The binder covers a patch of bacterial peptide methionine sulfoxide reductase, MsrA, where helices rich in aromatic side chains meet largely polar loops. It is a helical minibinder of 63 residues.

The target sequence: MKNTEIATFGAGCFWCTEAMFQDLKGVHKVASGYSGGHVDQPTYKEVCTGTTGHAEVLQIHFDPTIISYQELLEALWYAHDPTQLNRQGNDIGTQYRSAIYYHNEAQKNAAEASKQAAATLFSQPIVTEITAFSQFYPAEDYHTDYFNLHGENPYCSAVVGPKVKKFRQKFATKLKS

The starting binder: PGERERRRLERILRRLLRRKRDVRIAMEKWHEDGGKDMRYFYMVGYQMAVVDFQIDWVLERLQ

The two are predicted to dock like this:
């Protein structure tokens, strides 16, 4: 049985983060969902109200012998703007906040160190929440692999696609064949 | 921007943010309805892209 570790990140709209992370070598599976709030089993519509306390998150199942948690954190800082409090670009609301939900003490320490090291990459302070993981609620099935299945949508092609392309260019040597 | 123009831009931004939320909810409804009305799918996707660019324009002016 190969090793599998789990990382849980909020970095704005999970359509973008799913598309970015799912193609990295060592990532077995990604799942979009909700975490960090106080409402059990929320729907997408409920989360969109901004009242559930949940962030949109991506849960990443990865082989730490192929890609480390530290490497995932480095990709995270590139994948979004972590200086935007309770928003990600044009998605405004607490559900789009930058967040790292750590699953153990090693992840907590790595996230804190990585955040401190990444501070020099940005002109504004990193505001990413680093909090213990509590619960993950999967998003509705039709959100799975959204970018690849619905790339012809004008929003996906005009807004999401350029972000994914830029990420793939940056991490080209770490992508699956 | 001056104080009056900033308040005007903030009102516009609030309106655009409400519209983006409504458009996201409309896309959600399309999925709940089985994802069959392709004309609706393209129109809502277009509306979401347009409102996103409008928000970007306003946010740039508020800097």
């Amino acid at each position: 049985m190969k090793n599998t570790e789990i990382a849980t990140f909020g970095a704005g709209c999970f359509w973008c983060t799913e598309a970015m992370f799912q193609d990295l070598k060592g990532v077995h599976k990604v799942a979009s969902g909700y975490s960090g709030g106080h409402v059990d089993q929320p729907t997408y519509k409920e989360v969109c109200t901004g009242t559930t306390g949940h962030a949109e998150v991506l849960q990443i199942h990865f082989d730490p012998t192929i890609i480390s948690y530290q490497e995932l954190l480095e990709a995270l800082w590139y994948a979004h703007d972590p200086t935007q409090l309770n928003r990600q670009g044009n998605d405004i609301g607490t559900q789009y906040r930058s967040a790292i939900y750590y699953h153990n003490e090693a992840q907590k320490n790595a996230a804190e160190a990585s955040k401190q090291a990444a501070a020099t990459l940005f002109s504004q302070p990193i505001v990413t929440e680093i909090t213990a993981f509590s619960q993950f609620y999967p998003a509705e099935d039709y959100h799975t692999d959204y970018f690849n299945l619905h790339g012809e949508n004008p929003y996906c092609s005009a807004v999401v696609g350029p972000k994914v392309k830029k990420f793939r260019q940056k991490f080209a040597t770490k992508l699956k064949s | 921007p001056g104080e009056r123009e900033r308040r005007r831009l903030e009102r516009i931004l609030r309106r655009l943010l409400r519209r983006k939320r409504d458009v996201r909810i409309a896309m959600e409804k399309w999925h709940e309805d089985g994802g069959k009305d392709m004309r609706y799918f393209y129109m809502v996707g277009y509306q979401m892209a347009v409102v996103d660019f409008q928000i970007d324009w306003v946010l740039e002016r508020l800097q």

All structures and binding outcomes here are computed by a structure prediction model, not measured in a laboratory. Each variant carries one binder mutation and is compared with the baseline, the best design so far.

## Position 41: glutamine

Problem: The starting binder has no reliable placement on the target, so its contacts are unknown. What happens with glutamine in place of Phe41, on its second helix?

Solution: The variant ranks lower. It also lacks a reliable placement, so no contacts can explain the difference.

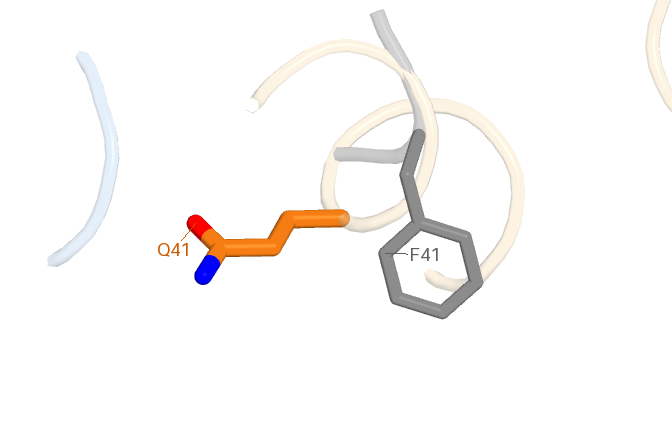
Glutamine (orange) in place of Phe41 (gray), with the old binder laid onto the new pose; target residues, blue in close-ups, are too distant to draw here. Only one of the repeated predictions is pictured each time, with dashes for its possible hydrogen bonds; a bond that most other predictions lack is treated as absent in the text.

## Position 48: leucine

Problem: Met48, on the binder's second helix, likewise has no known partners. How does leucine in place of Met48 fare?

Solution: Predicted binding is stronger, and this becomes the baseline. The binder now takes a defined position, with Leu48 against the target's Tyr155. Leucine is less flexible than methionine and may give that ring a firmer surface.

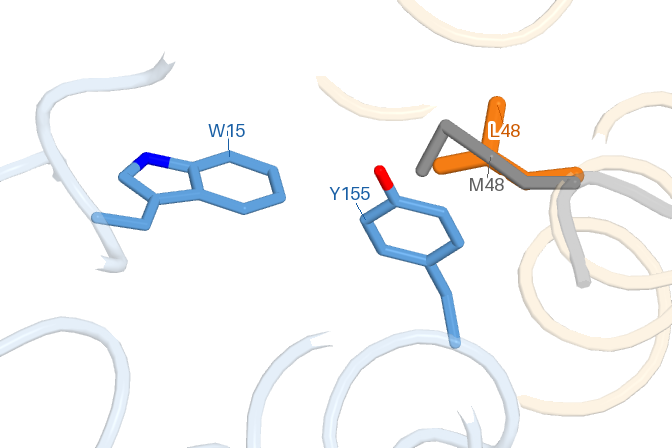
Leucine in place of Met48, with the target's Trp15 and Tyr155.

## Position 27: serine

Problem: On the binder's first helix, Met27 only grazes the target's Tyr146 and Asn153. What does serine in place of Met27 do?

Solution: It ranks far worse, and the model can no longer place the binder reliably. Such light contacts hardly explain the drop; serine may cost nonpolar packing or helix stability.

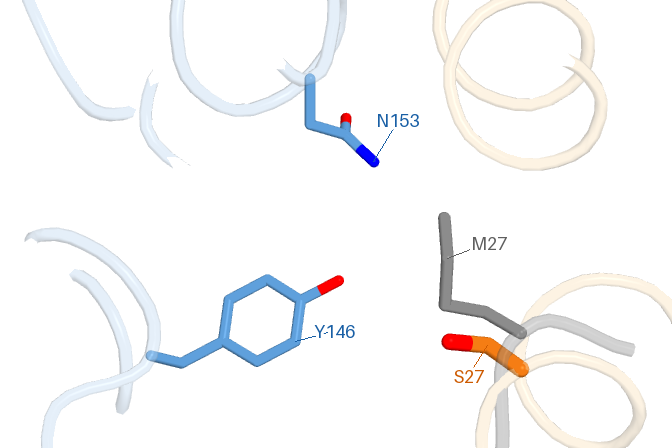
Serine in place of Met27, with the target's Tyr146 and Asn153.

## Position 41: asparagine

Problem: The binder's Phe41 now rests against the target's His150 and Asn153. What about asparagine in place of Phe41?

Solution: Predicted binding is far weaker, and the placement becomes uncertain. Asparagine is a poor helix former, which this baseline may be unable to absorb.

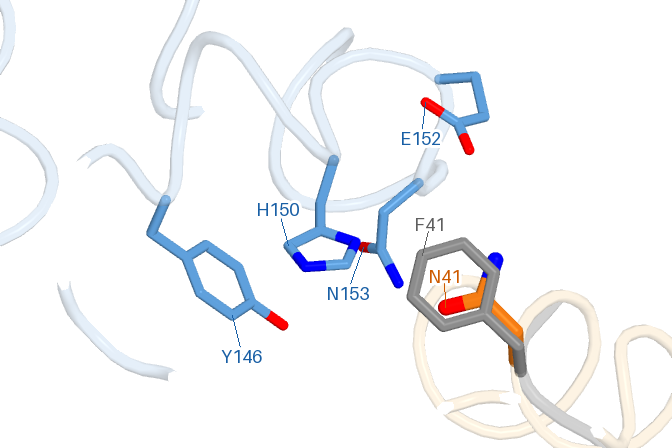
Asparagine in place of Phe41, laid onto the earlier design's pose, with the target's Tyr146, His150, Glu152 and Asn153.

## Position 20: arginine

Problem: Lys20, on the binder's first helix, hydrogen-bonds to the backbone of the target's Asn90 and forms a salt bridge with neighboring Asp91. How does arginine in place of Lys20 compare?

Solution: The variant ranks lower and has no dependable bound arrangement. Since the charge is unchanged, lysine's size and shape probably matter too.

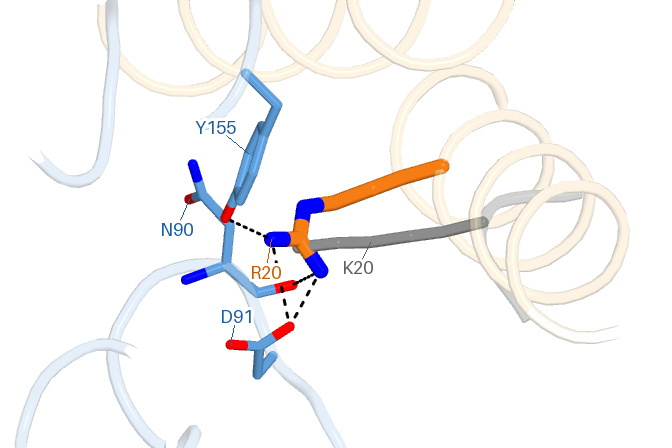
Arginine in place of Lys20, with the target's Asn90, Asp91 and Tyr155.

## Position 52: serine

Problem: Asp52, on the binder's second helix, touches the target's Asn90, Tyr155 and Val159, hydrogen-bonds to Asn90, and lies near the similarly charged Asp91. What follows from serine in place of Asp52?

Solution: This variant ranks far higher and is the new baseline. Ser52 keeps only a backbone hydrogen bond to the target's Asn90. Elsewhere, the binder's Asp56 gains a hydrogen bond to Asn90, its Arg24 gains one to the target's Tyr96, and its Lys20 switches from Asn90's backbone to the side chain. Removing repulsion with Asp91 likely lets the helices settle against this loop.

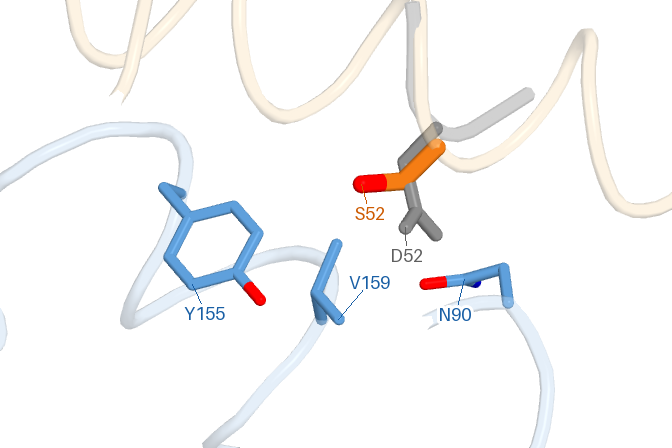
Serine in place of Asp52, with the target's Asn90, Tyr155 and Val159.

## Position 49: leucine

Problem: Ala49, on the binder's second helix, lies against the target's Tyr155. What is the effect of leucine in place of Ala49?

Solution: Predicted binding is much weaker. Leu49 meets the target's Ala158 instead. The binder's Trp30 picks up the target's His150, but its Phe53 loses the target's Ala158 and Val159, and its Phe41 loses a backbone hydrogen bond to Asn153. The added bulk seems to displace the helix.

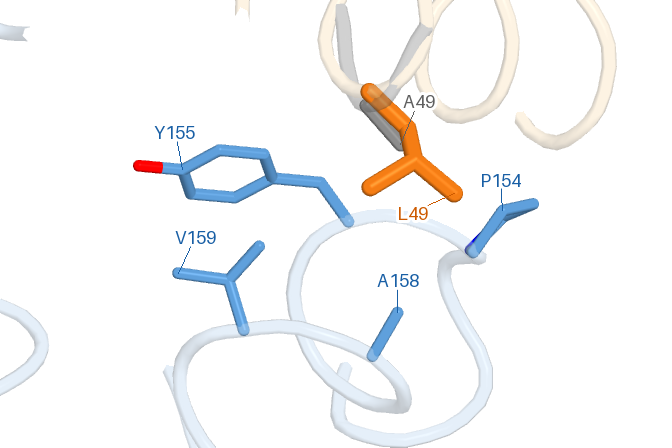
Leucine in place of Ala49, with the target's Pro154, Tyr155, Ala158 and Val159.

## Position 17: valine

Problem: Leu17, on the binder's first helix, contacts Ile92 in the target's loop. Where does valine in place of Leu17 rank?

Solution: It ranks better, and the mutation is carried forward. Val17 still touches Ile92, while the binder's Lys20 regains its hydrogen bond to the backbone of the target's Asn90. A shorter nonpolar side chain may let the loop sit closer.

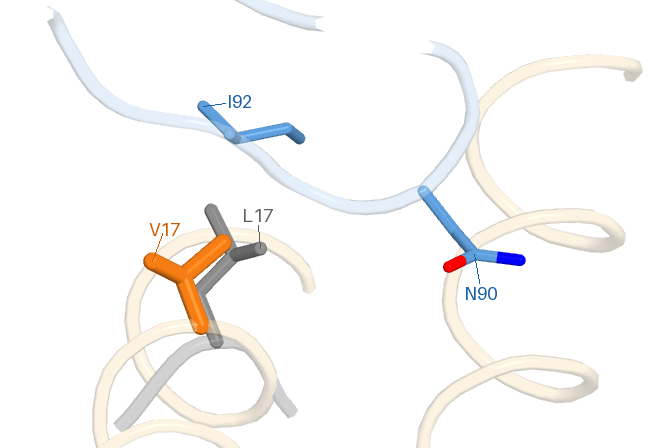
Valine in place of Leu17, with the target's Asn90 and Ile92.

## Position 31: isoleucine

Problem: His31, on the binder's first helix, nestles among the target's Tyr142, Tyr146 and His150, hydrogen-bonding to Tyr146. What happens with isoleucine in place of His31?

Solution: The result is weaker predicted binding. Ile31 touches both tyrosines but loses His150 and the hydrogen bond. The binder also loses Arg24's hydrogen bond to the target's Tyr44 and Met27's contact with the target's Trp15. A flat, polar ring probably suits this aromatic cluster better.

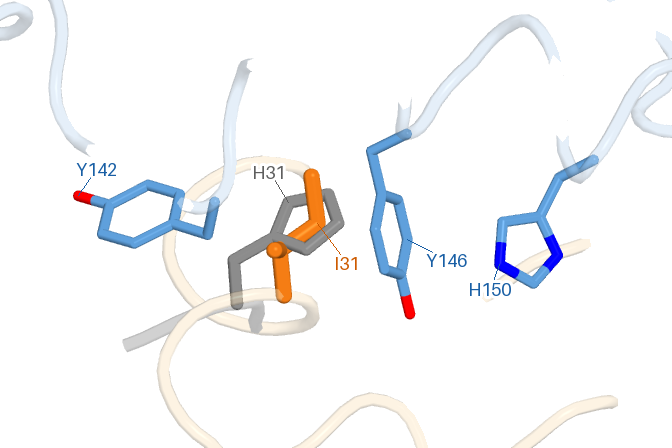
Isoleucine in place of His31, with the target's Tyr142, Tyr146 and His150.

## Position 41: leucine

Problem: The binder's Phe41 touches the target's His150 and Asn153, with a backbone hydrogen bond to the latter. How does leucine in place of Phe41 do?

Solution: It ranks about the same, and the baseline stays. Leu41 keeps the His150 contact and the backbone bond, which needs no particular side chain. Contacts gained and lost along the binder's first helix may offset each other.

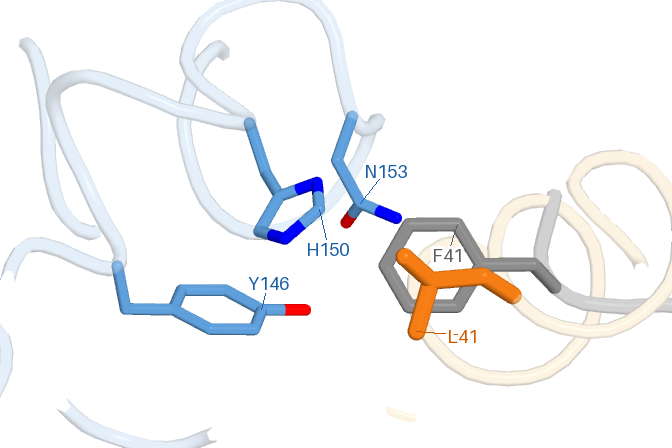
Leucine in place of Phe41, with the target's Tyr146, His150 and Asn153.

## Position 41: serine

Problem: With Phe41 still against the target's His150 and Asn153, what does serine in place of this binder residue do?

Solution: Predicted binding is essentially unchanged, and Phe41 stays. Ser41 only brushes Asn153, so the ring appears dispensable in this baseline. Glutamine and asparagine may have suffered from being tried in less firmly seated designs.

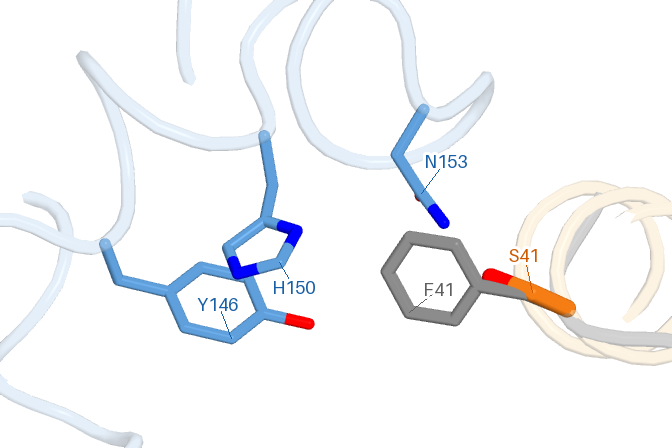
Serine in place of Phe41, with the target's Tyr146, His150 and Asn153.

## Position 49: tryptophan

Problem: The binder's Ala49 contacts the target's Tyr155. What comes of tryptophan in place of Ala49?

Solution: The variant ranks worse. Trp49 trades Tyr155 for the target's Ala158. The binder's Tyr42 reaches the target's Glu152, but its Met27 and Phe53 lose the target's Trp15 and Ala158, respectively, and its Phe41 loses the backbone bond. As with leucine, crowding is the likely cause.

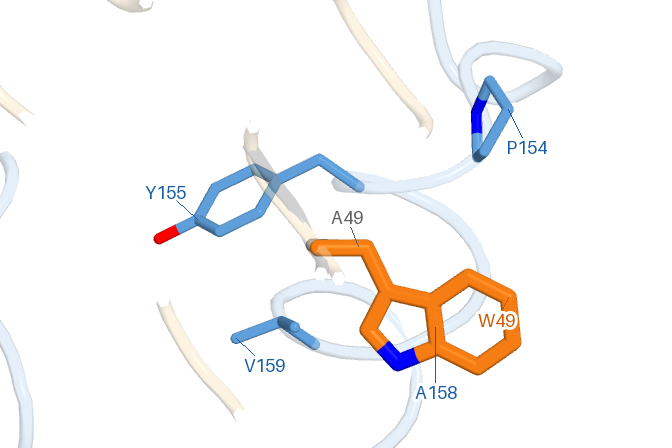
Tryptophan in place of Ala49, with the target's Pro154, Tyr155, Ala158 and Val159.

## Position 17: lysine

Problem: The binder's Val17 leans on the target's Ile92. How does lysine in place of Val17 fare?

Solution: It ranks far lower. Lys17 still touches Ile92, so the contacts alone don't explain the result. Holding a charge beside a hydrophobic side chain may be costly.

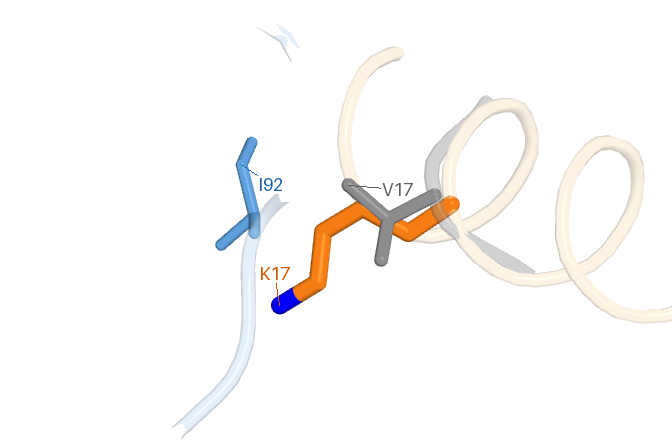
Lysine in place of Val17, with the target's Ile92.

## Position 41: tyrosine

Problem: Tyrosine in place of Phe41 adds a hydroxyl to the binder ring that meets the target's His150 and Asn153. What is the effect?

Solution: The ranking holds roughly level, leaving the baseline as it is. Tyr41 keeps both partners and hydrogen-bonds to His150. The binder's Glu28 gains contact with the target's Lys45, while its Met27 loses the target's Trp15. The new hydrogen bond may merely replace one with water.

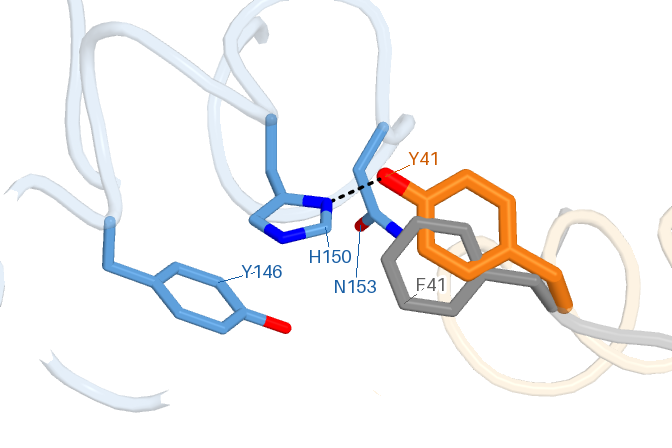
Tyrosine in place of Phe41, with the target's Tyr146, His150 and Asn153.

## Position 20: asparagine

Problem: The binder's Lys20 hydrogen-bonds to both backbone and side chain of the target's Asn90 and pairs with Asp91. What about asparagine in place of Lys20?

Solution: Predicted binding is weaker. Asn20 makes no consistent contact with the target, probably because it is too short to reach the loop and has no charge to attract Asp91.

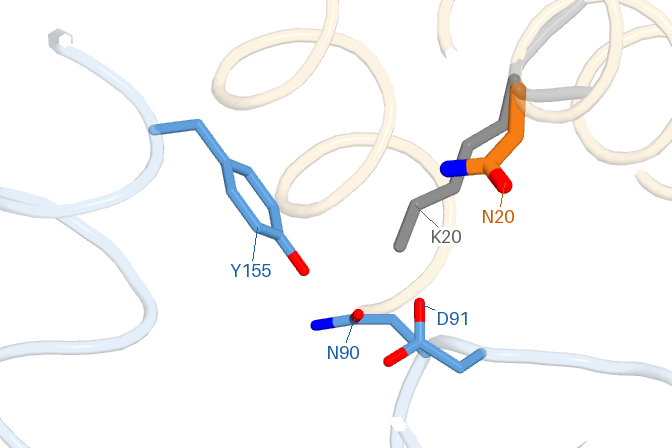
Asparagine in place of Lys20, with the target's Asn90, Asp91 and Tyr155.

## Position 28: alanine

Problem: Glu28, on the binder's first helix, touches the target's Tyr44 and Tyr142, hydrogen-bonds to Tyr142, and sits near the target's Glu140. Where does alanine in place of Glu28 rank?

Solution: It ranks higher and becomes the baseline. Ala28 fits against the target's Tyr44 and Lys45, and the binder's Arg24 and Ile25 reach the target's Cys48. Closer packing and relief of charge repulsion plausibly outweigh the lost hydrogen bond, although the binder's Glu32 now lies near Glu140.

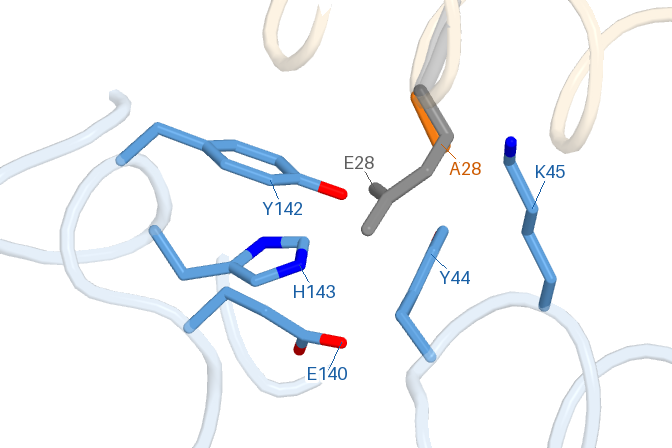
Alanine in place of Glu28, with the target's Tyr44, Lys45, Glu140 and Tyr142.

## Position 55: arginine

Problem: Ile55, on the binder's second helix, rests on the target's Asn90. What does arginine in place of Ile55 change?

Solution: This variant ranks lower. Arg55 keeps the contact and hydrogen-bonds to Asn90's backbone, while the binder's Lys20 loses its own bond there. Competition between the two positive side chains may outweigh new contacts from the binder's Lys20 and Leu59 to the target's Tyr155 and Asn90, respectively.

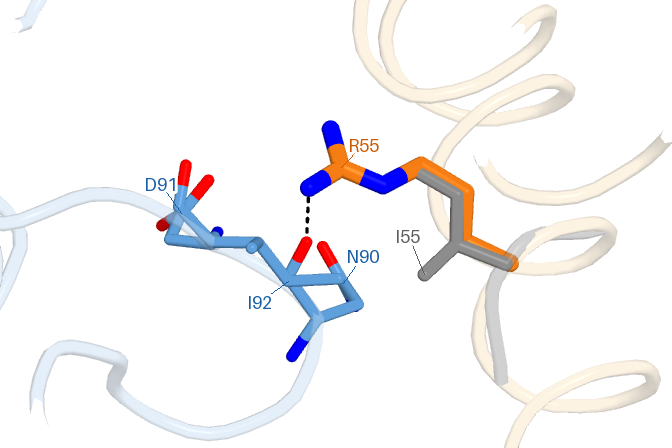
Arginine in place of Ile55, with the target's Asn90, Asp91 and Ile92.

## Position 20: valine

Problem: The binder's Lys20 engages the target's Asn90 and Asp91. How does valine in place of Lys20 compare?

Solution: Predicted binding is far weaker, and the binder's position becomes uncertain. Valine's side chain can form neither hydrogen bonds nor a salt bridge, which likely removes an anchor.

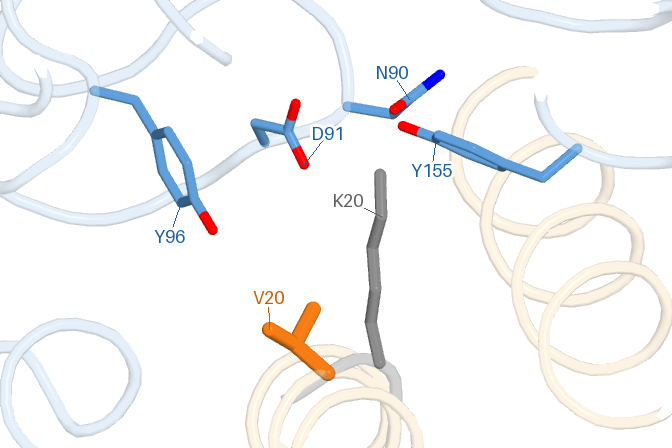
Valine in place of Lys20, laid onto the earlier design's pose, with the target's Asn90, Asp91, Tyr96 and Tyr155.

## What MsrA wants from a binder

The best design combines leucine in place of Met48, serine in place of Asp52, valine in place of Leu17 and alanine in place of Glu28. It ranks far higher than the start, and its interface is predicted with confidence.

Its sequence: PGERERRRLERILRRLVRRKRDVRIAMAKWHEDGGKDMRYFYMVGYQLAVVSFQIDWVLERLQ

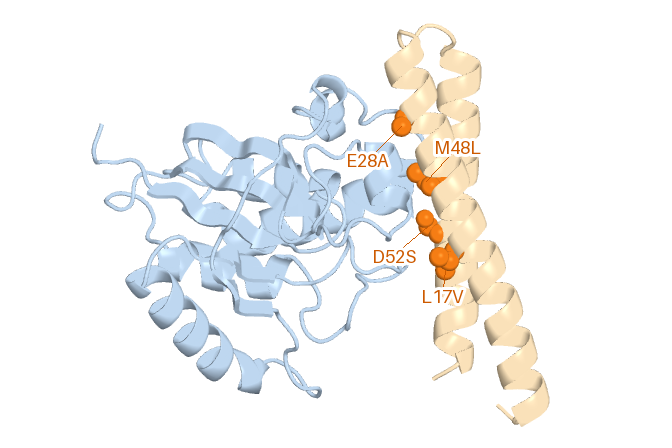
The whole final complex, with the target pale blue, the binder pale orange and side chains that differ from the start as orange spheres.

At the target's loop from Asn90 to Ile92, the predictions favor well-placed positive charge flanked by nonpolar side chains. The binder's Lys20 and Arg24 both pair with Asp91, and lysine outranks every replacement tried at position 20. Beside them, valine is preferred at binder position 17 and isoleucine at 55, where the positive residues tried rank lower.

Against the target's Tyr155, the predictions favor leucine at binder position 48 and a small alanine at 49. The binder's His31 suits the target's Tyr142, Tyr146 and His150, and its Met27, which ends up against the target's Trp15, is much preferred to serine. Binder position 41 accepts leucine, serine or tyrosine in a well-seated design, though glutamine and asparagine rank lower in earlier ones.

The things to avoid, by these predictions, are bulk at binder position 49 and acidic side chains at 52 and 28, near the target's Asp91 and Glu140. Small, neutral residues are favored at those two positions, even at the price of a hydrogen bond.